# Side-chain changes in a minibinder against a bacterial four-helix bundle protein

The target was a four-helix bundle protein from bacteria.

Target sequence: MTELTEIDERCDAIEECYEFMLGYAGKGFPSDEGSQVRSHLQRALQAISGLAKAAGNLIEKHRLEPAGKYQAFLAVLDRDARDSLAAIELVLAQPTISSQLIDNLNASIHLRALLTDLFLLHGVLTERLSADPIAASS

Starting binder sequence: MSRRLRHLLVWDVIGGIVRAAGGNEEKWREMLRELLEELDELQEIVKNDNSPEGKDMKKFIKDAKELARKLLAQ

Here is the predicted structure of the unmutated complex.
Amino acid sequence: MTELTEIDERCDAIEECYEFMLGYAGKGFPSDEGSQVRSHLQRALQAISGLAKAAGNLIEKHRLEPAGKYQAFLAVLDRDARDSLAAIELVLAQPTISSQLIDNLNASIHLRALLTDLFLLHGVLTERLSADPIAASS
Amino acid sequence: MSRRLRHLLVWDVIGGIVRAAGGNEEKWREMLRELLEELDELQEIVKNDNSPEGKDMKKFIKDAKELARKLLAQ
Repeated sequence: MTELTEIDERCDAIEECYEFMLGYAGKGFPSDEGSQVRSHLQRALQAISGLAKAAGNLIEKHRLEPAGKYQAFLAVLDRDARDSLAAIELVLAQPTISSQLIDNLNASIHLRALLTDLFLLHGVLTERLSADPIAASS
Repeated sequence: MSRRLRHLLVWDVIGGIVRAAGGNEEKWREMLRELLEELDELQEIVKNDNSPEGKDMKKFIKDAKELARKLLAQ
């Protein structure tokens, strides 16, 4: 599905950050000196920014129905994306990022909720675009 | 179950272990090694289960072992 490539790339970046943070949270580091945690968080922030708009553009291009249900879920996705961005930006604003701070971020579940929304929507889009040859003609 | 949704479940298991270890790296590494042993046992139990549930479990086991090994190698 070449039309899902941007969504896949954003998912991959967010997943990569989440996986890194799982390991980092367990290390007991008091600071982020020498680590890649800030670069992972910044890449995740970039991947989350504009995510709902990117998904909405794909839904609109293929005229997926019922449009109202897709738009309602895009609002859920957008809310969770904004919450995740706020949490990541708060963490990035700290002078140091300890392992405990990252464990607290993971425990806040904002990214977990966003990933759930995103993967649910991706699964729906994959099936609809694969099952409809006209919708997949682009 | 999609691959990405399966990974969320894997991450839930691993994240729980890390949190249960309370920031003690040696403790969560030990718990991850124990998890790998348990996953090997589960793999033997389900190896001939060709139902949809058995196939999903085999994929979960594979993904969980891969992540646990990756983290232990760090």

All structures, and the direction in which each change moved binding, were computed predictions that were not checked by measurement.

## D12H

The D12H variant, in helix 1 of the binder, came out behind the starting design, the initial baseline, in the prediction. Binder Asp12 had formed a salt bridge with target Arg112, whereas histidine only grazed that residue. The loss of a negative charge opposite the arginine was the likely cost, and added packing of binder Lys70 against target Glu19 did not make up for it.

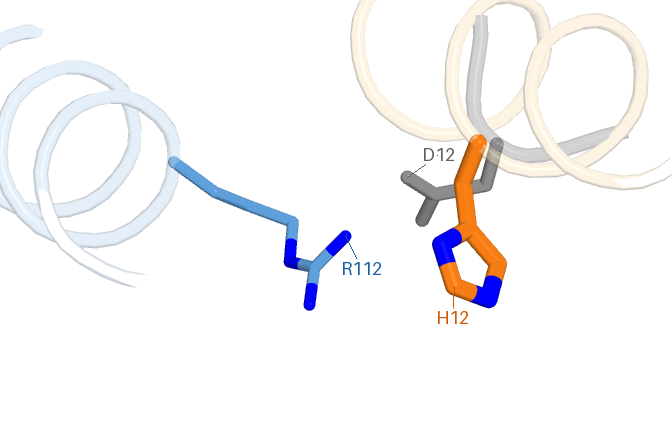
The D12H change beside target Arg112, with the old side chain in gray, the new one in orange and the target in blue. Here and below, any dashes link polar atoms that lie close in one sampled model; some don't hold up in repeat predictions, and the text doesn't count them.

## L71G

With L71G in helix 3, the design fell behind the baseline in the prediction. Binder Leu71 had made only marginal contact with target Gly23, and the variant could not be placed reliably on the target, so contacts did not explain the result. Glycine may have destabilized the helix by making its backbone more flexible.

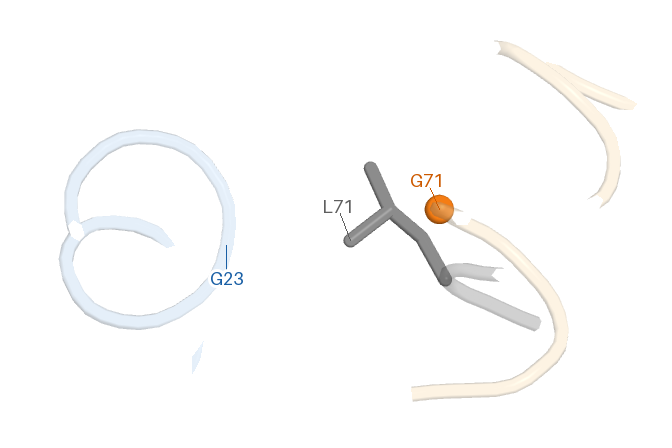
The L71G change near target Gly23.

## W11V

The prediction put W11V, in helix 1, behind the baseline. Binder Trp11 had lain against target Glu15, Tyr18, Leu22 and Phe119, of which the smaller valine reached only Tyr18 and Leu22. Binder Arg4 and Leu8 also lost some packing, although His7 gained contact with target Glu15. This broad patch appeared to need more surface than valine could supply.

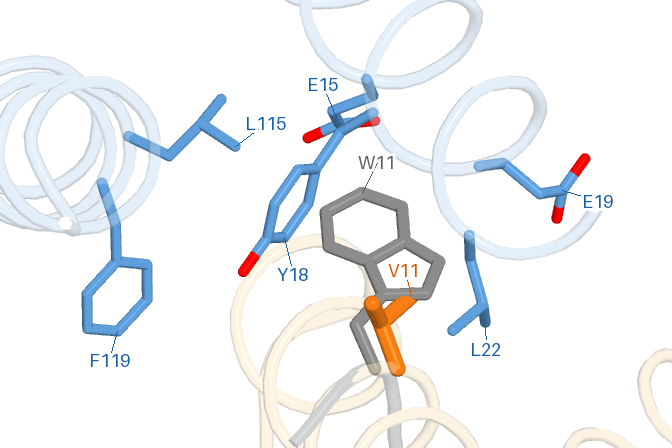
The W11V change among target Glu15, Tyr18, Leu22 and Phe119.

## W11I and L67R

A variant combining W11I in helix 1 with L67R in helix 3 came out far behind in the prediction. It gave up both the broad aromatic contact of binder Trp11 and the leucine that had rested on target Glu19. No dependable model of the complex emerged, and the share of each change in the decline remained unknown.

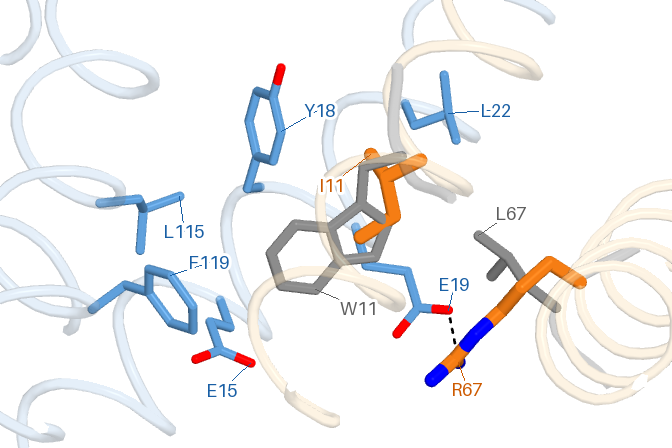
The W11I and L67R changes with target Glu15, Tyr18, Glu19, Leu22 and Phe119.

## L8T

L8T, in helix 1, left the design behind the baseline in the prediction. Binder Leu8 had nestled among target Arg112, Leu115, Thr116 and Phe119. Threonine still met Arg112 and Phe119 but lost Leu115 and Thr116, suggesting that a short, polar side chain filled this largely nonpolar site less well.

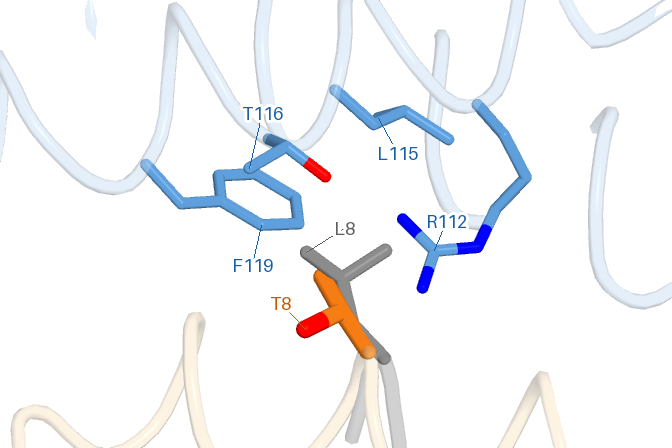
The L8T change among target Arg112, Leu115, Thr116 and Phe119.

## W28L and K70V

Together, W28L in helix 2 and K70V in helix 3 came out about level with the baseline in the prediction and were not kept. Binder Trp28 had contacted target Gly26 and Lys27 and hydrogen-bonded to the Gly26 backbone, while leucine retained only the packing against Gly26. Binder Val70 could not replace the lysine's salt bridge to target Glu19. Either these polar contacts were worth little, or the two changes offset each other.

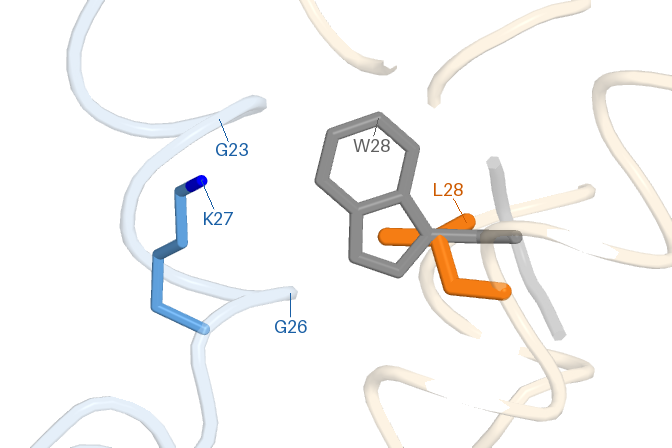
The W28L change near target Gly23, Gly26 and Lys27.

## R19M and E25R

The pairing of R19M in helix 1 with E25R in helix 2 finished behind the baseline in the prediction. Binder Arg19 had formed a salt bridge with target Asp103 and leaned on Ala107, but methionine scarcely reached either. Binder Arg25 still touched target Lys27, now with a like charge in place of a salt bridge.

Elsewhere, binder Trp28 lost its hydrogen bond to target Gly26, and binder Gln74 gained one to target Lys27. Poorer charge matching was a plausible cause, though neither change was isolated.

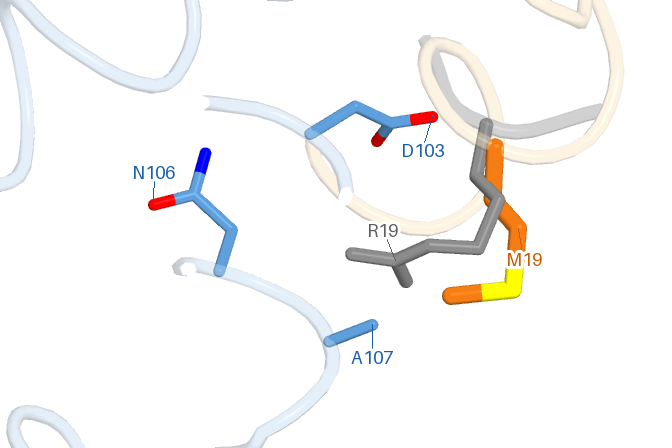
The R19M change near target Asp103, Asn106 and Ala107.

## V18Y

V18Y, in helix 1, came out behind in the prediction. Binder Val18 had sat against target Ala25, a close fit between small nonpolar side chains. A tyrosine ring may have been too bulky there, but the variant's position on the target was too uncertain to show this.

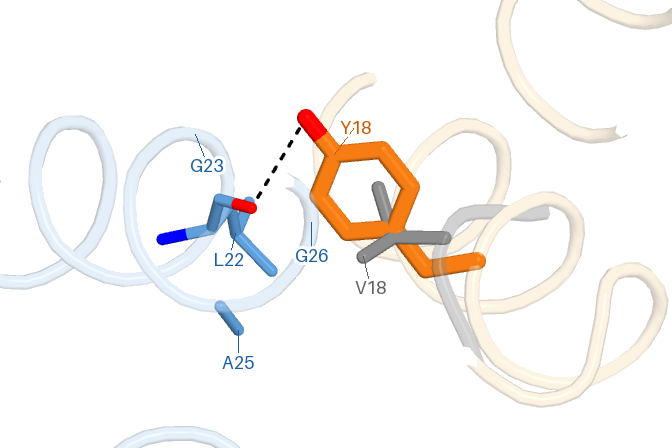
The V18Y change near target Leu22, Ala25 and Gly26.

## K62R

The prediction placed K62R, in helix 3, roughly even with the baseline, which was retained. Neither lysine nor arginine held a persistent contact with the target, and the charge was conserved. Binder Arg4 lost its packing against target Glu15 without evident consequence.

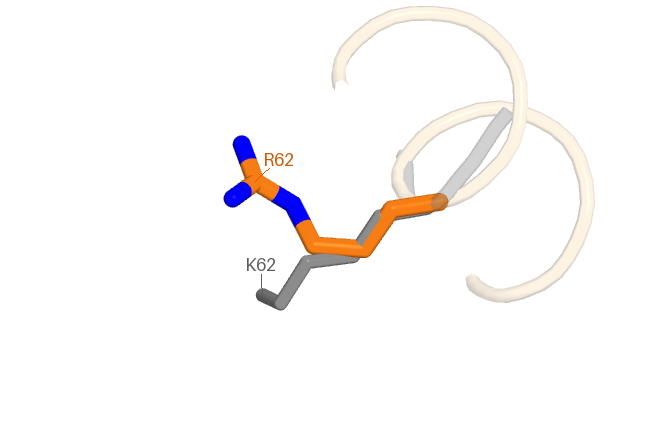
The K62R change, with no target residue close enough to be drawn.

## R29K

R29K, in helix 2, came out neither ahead nor behind in the prediction and was set aside. Like the arginine before it, binder Lys29 held a positive charge near target Lys27, so any repulsion presumably persisted. Packing was lost between binder Arg4 and target Glu15 and between binder Val18 and target Ala25, with little apparent effect.

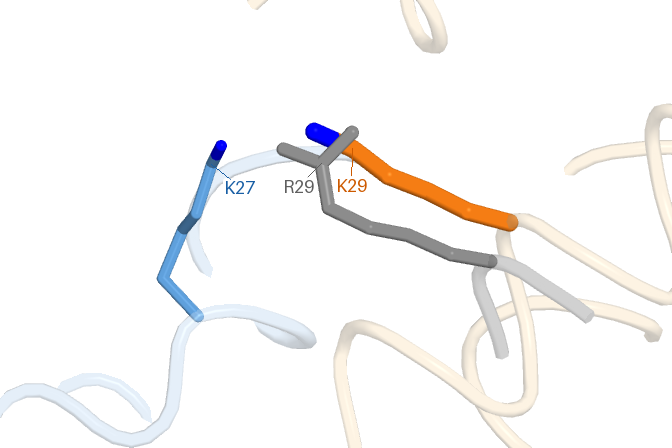
The R29K change beside target Lys27.

## R4I

The R4I variant, in helix 1, dropped behind the baseline in the prediction. Binder Arg4 had formed salt bridges with target Asp8, Asp12 and Glu15 and packed against Cys11, Glu15 and Phe119. Isoleucine kept only the Phe119 contact, and binder Trp28 also lost its hydrogen bond to the target. The acidic cluster probably favored a long, positively charged partner.

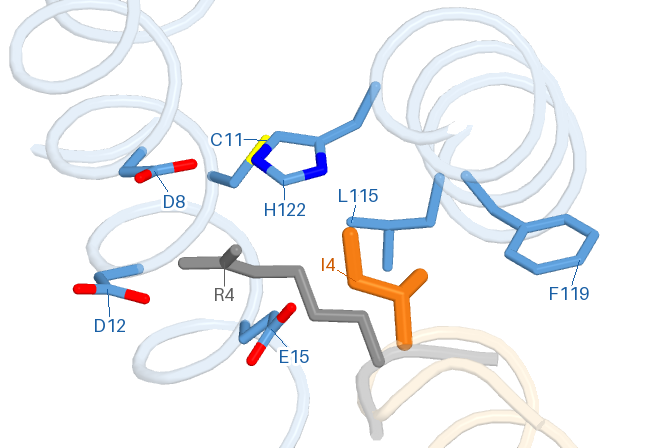
The R4I change among target Asp8, Cys11, Asp12, Glu15 and Phe119.

## D12Y and R19Y

With D12Y and R19Y both in helix 1, the design came out far behind in the prediction. Binder Asp12 and Arg19 had paired with target Arg112 and Asp103, respectively, and neutral tyrosines could supply neither charge. The variant yielded no trustworthy bound arrangement, so lost charge and added bulk remained possible explanations that could not be assigned to one position.

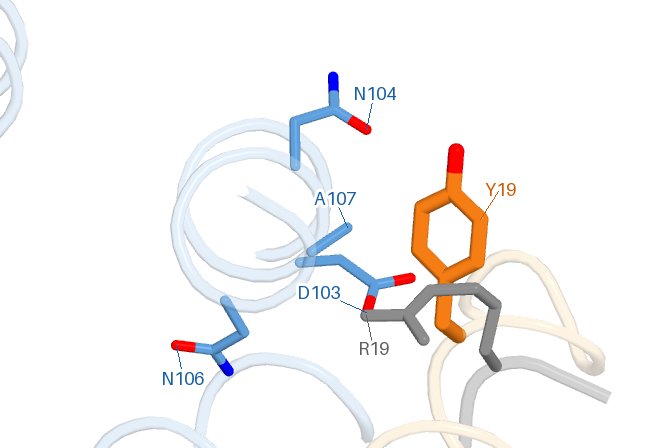
The R19Y change near target Asp103, Asn104, Asn106 and Ala107.

## E25V

E25V, in helix 2, stayed about level with the baseline in the prediction and was not carried forward. Valine preserved the packing of binder Glu25 against target Lys27 but removed the salt bridge. That ion pair seemed to contribute little, as is common where water competes for charged groups.

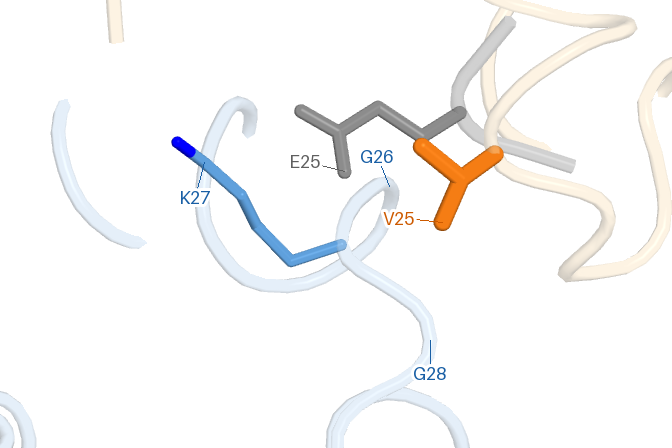
The E25V change beside target Gly26, Lys27 and Gly28.

## W28F

W28F, in helix 2, came out far ahead in the prediction and became the new baseline. Binder Phe28 still lay against target Gly26, but lacked the tryptophan's hydrogen bond to that residue and its contact with Lys27. The contacts alone did not explain so large a gain. A smaller nonpolar ring may have fitted more easily against the backbone that glycine leaves exposed.

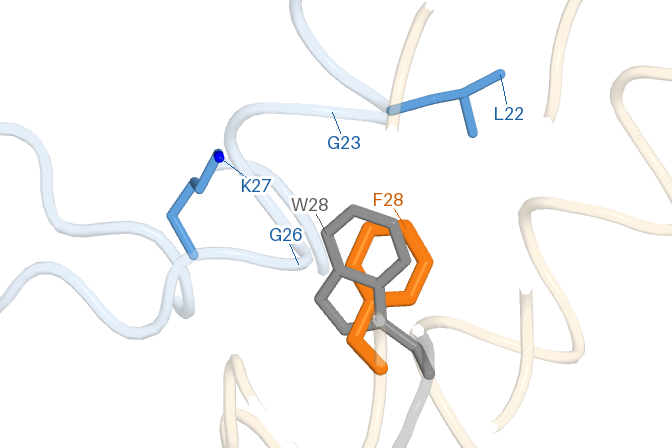
The W28F change near target Leu22, Gly23, Gly26 and Lys27.

## W11Y

Adding W11Y in helix 1 moved the design ahead of the W28F baseline in the prediction, and the change was kept. Binder Tyr11 maintained packing with target Glu15, Tyr18 and Leu22, exchanged Phe119 for Glu19, and hydrogen-bonded to both glutamates. Unlike valine, it offered an aromatic face and a hydroxyl, which probably suited this nonpolar patch with its acidic edge.

Binder His7 also gained a hydrogen bond to target Glu15, and binder Phe28 and Leu71 settled against target Gly23. Meanwhile, binder Val18 lost contact with target Gly26, and binder Arg19 parted from target Asp103 and Ala107, suggesting that its salt bridge was dispensable in this setting.

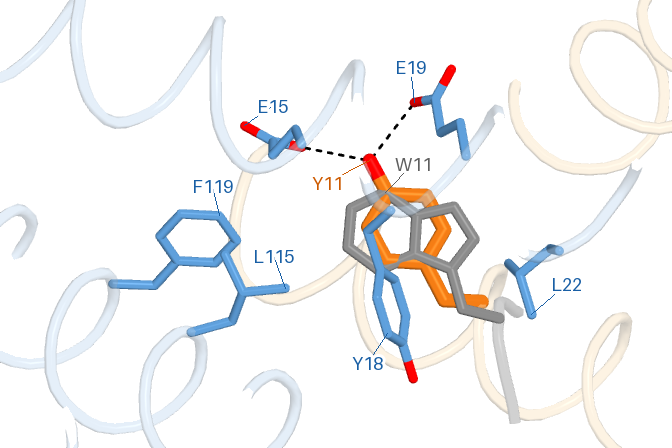
The W11Y change among target Glu15, Tyr18, Glu19 and Leu22.

## L5M and L71Y

The variant with L5M in helix 1 and L71Y in helix 3 came out ahead in the prediction, and both changes joined W28F and W11Y in the baseline. Binder Met5 kept the leucine's contact with target Phe119 and extended to Leu120. Binder Tyr71 remained against target Gly23 and added a hydrogen bond to the backbone of Glu19.

Either addition, or both, could have outweighed the packing lost by binder Arg4, Ile14 and Phe28 with target His122, Leu22 and Gly23, respectively. No variant separated the two changes.

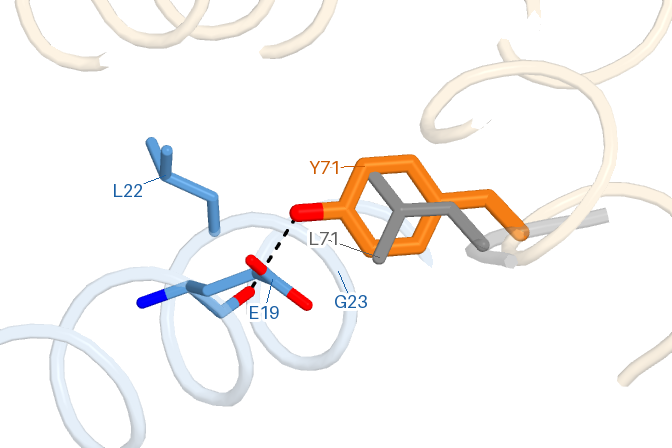
The L71Y change near target Glu19, Leu22 and Gly23.

## G15Y and F28Q

G15Y in helix 1 and F28Q in helix 2 together fell behind the updated baseline in the prediction. Binder Gly15 had only brushed target Leu22, whereas tyrosine packed against Leu22 and Asn106, and the salt bridge from binder Arg19 to target Asp103 returned. However, binder Gln28 hardly met target Gly26, and binder Met5 and Glu25 lost packing with target Leu120 and Lys27, respectively.

Replacing the ring at position 28 with a flexible amide was a plausible cause, but a penalty from Tyr15 could not be excluded.

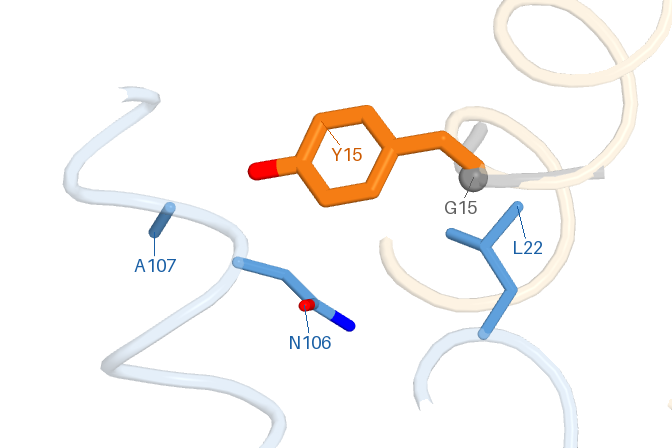
The G15Y change near target Leu22, Asn106 and Ala107.

## R29Q

In the prediction, R29Q in helix 2 roughly matched the baseline and was not adopted. Glutamine removed the positive charge that binder Arg29 had held near target Lys27 and made no lasting contact of its own. Any repulsion at this position therefore appeared to be minor.

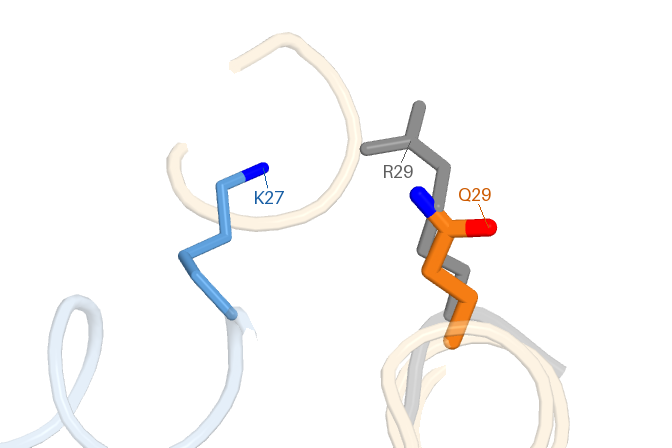
The R29Q change beside target Lys27.

## I14L

I14L, in helix 1, came out about even in the prediction, leaving the baseline in place. Binder Ile14 had only skimmed target Leu22, and leucine had no consistent contact with the target. An exchange of similar nonpolar side chains at the margin of the interface seemed to matter little.

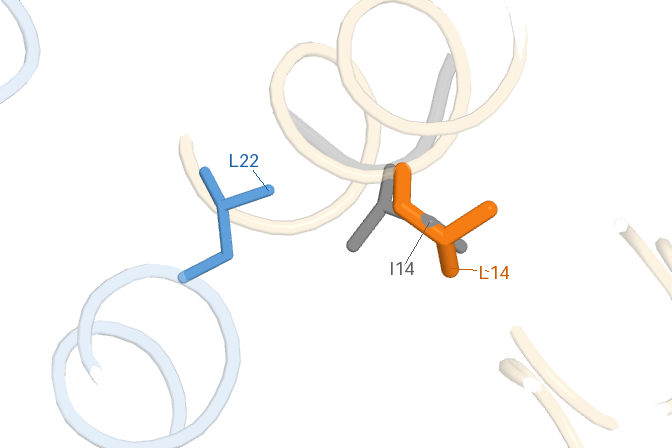
The I14L change beside target Leu22.

## The design with L5M, W11Y, W28F and L71Y

The best design carried these four changes and came out far ahead of the starting binder in the prediction, with a confidently modelled interface.

Final binder sequence: MSRRMRHLLVYDVIGGIVRAAGGNEEKFREMLRELLEELDELQEIVKNDNSPEGKDMKKFIKDAKELARKYLAQ

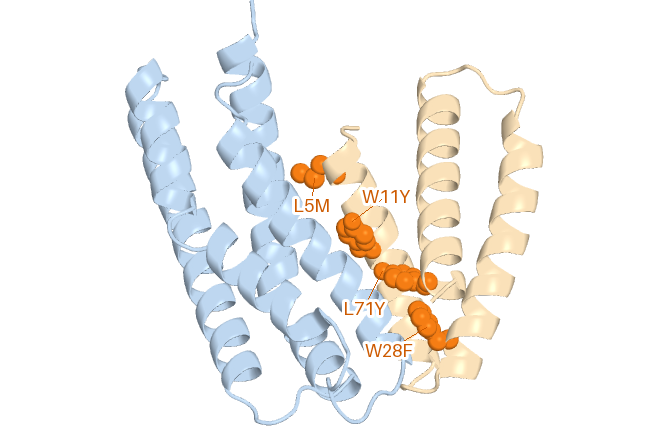
The whole final complex, with the target in pale blue, the binder in pale orange and the side chains that differ from the start as orange spheres.

The predictions favored an interface carried mainly by binder helix 1, with matched charges flanking nonpolar packing. Position 4 called for a long positive side chain facing target Asp8, Asp12 and Glu15, and position 12 for a negative one facing target Arg112. Leucine suited position 8, against target Leu115 and Phe119, and compact valine suited position 18, against target Ala25. Position 11 did best with an aromatic ring, particularly tyrosine, which could hydrogen-bond to target Glu15 and Glu19.

In helix 2, the predictions strongly favored phenylalanine over tryptophan at position 28, against target Gly26. Binder Met5 and Tyr71 were favored as a pair, reaching target Leu120 and the backbone of Glu19, respectively. Binder positions 14, 25, 29 and 62 tolerated the single changes tried.

The predictions disfavored removing the charge at binder position 4 or 12, shrinking position 8 or 11, placing a bulky ring at 18, and putting glycine at 71. Arginine at 25 or 67, glutamine at 28, tyrosine at 15 and replacements of Arg19 appeared only in paired changes that came out behind, so the evidence against each was weaker.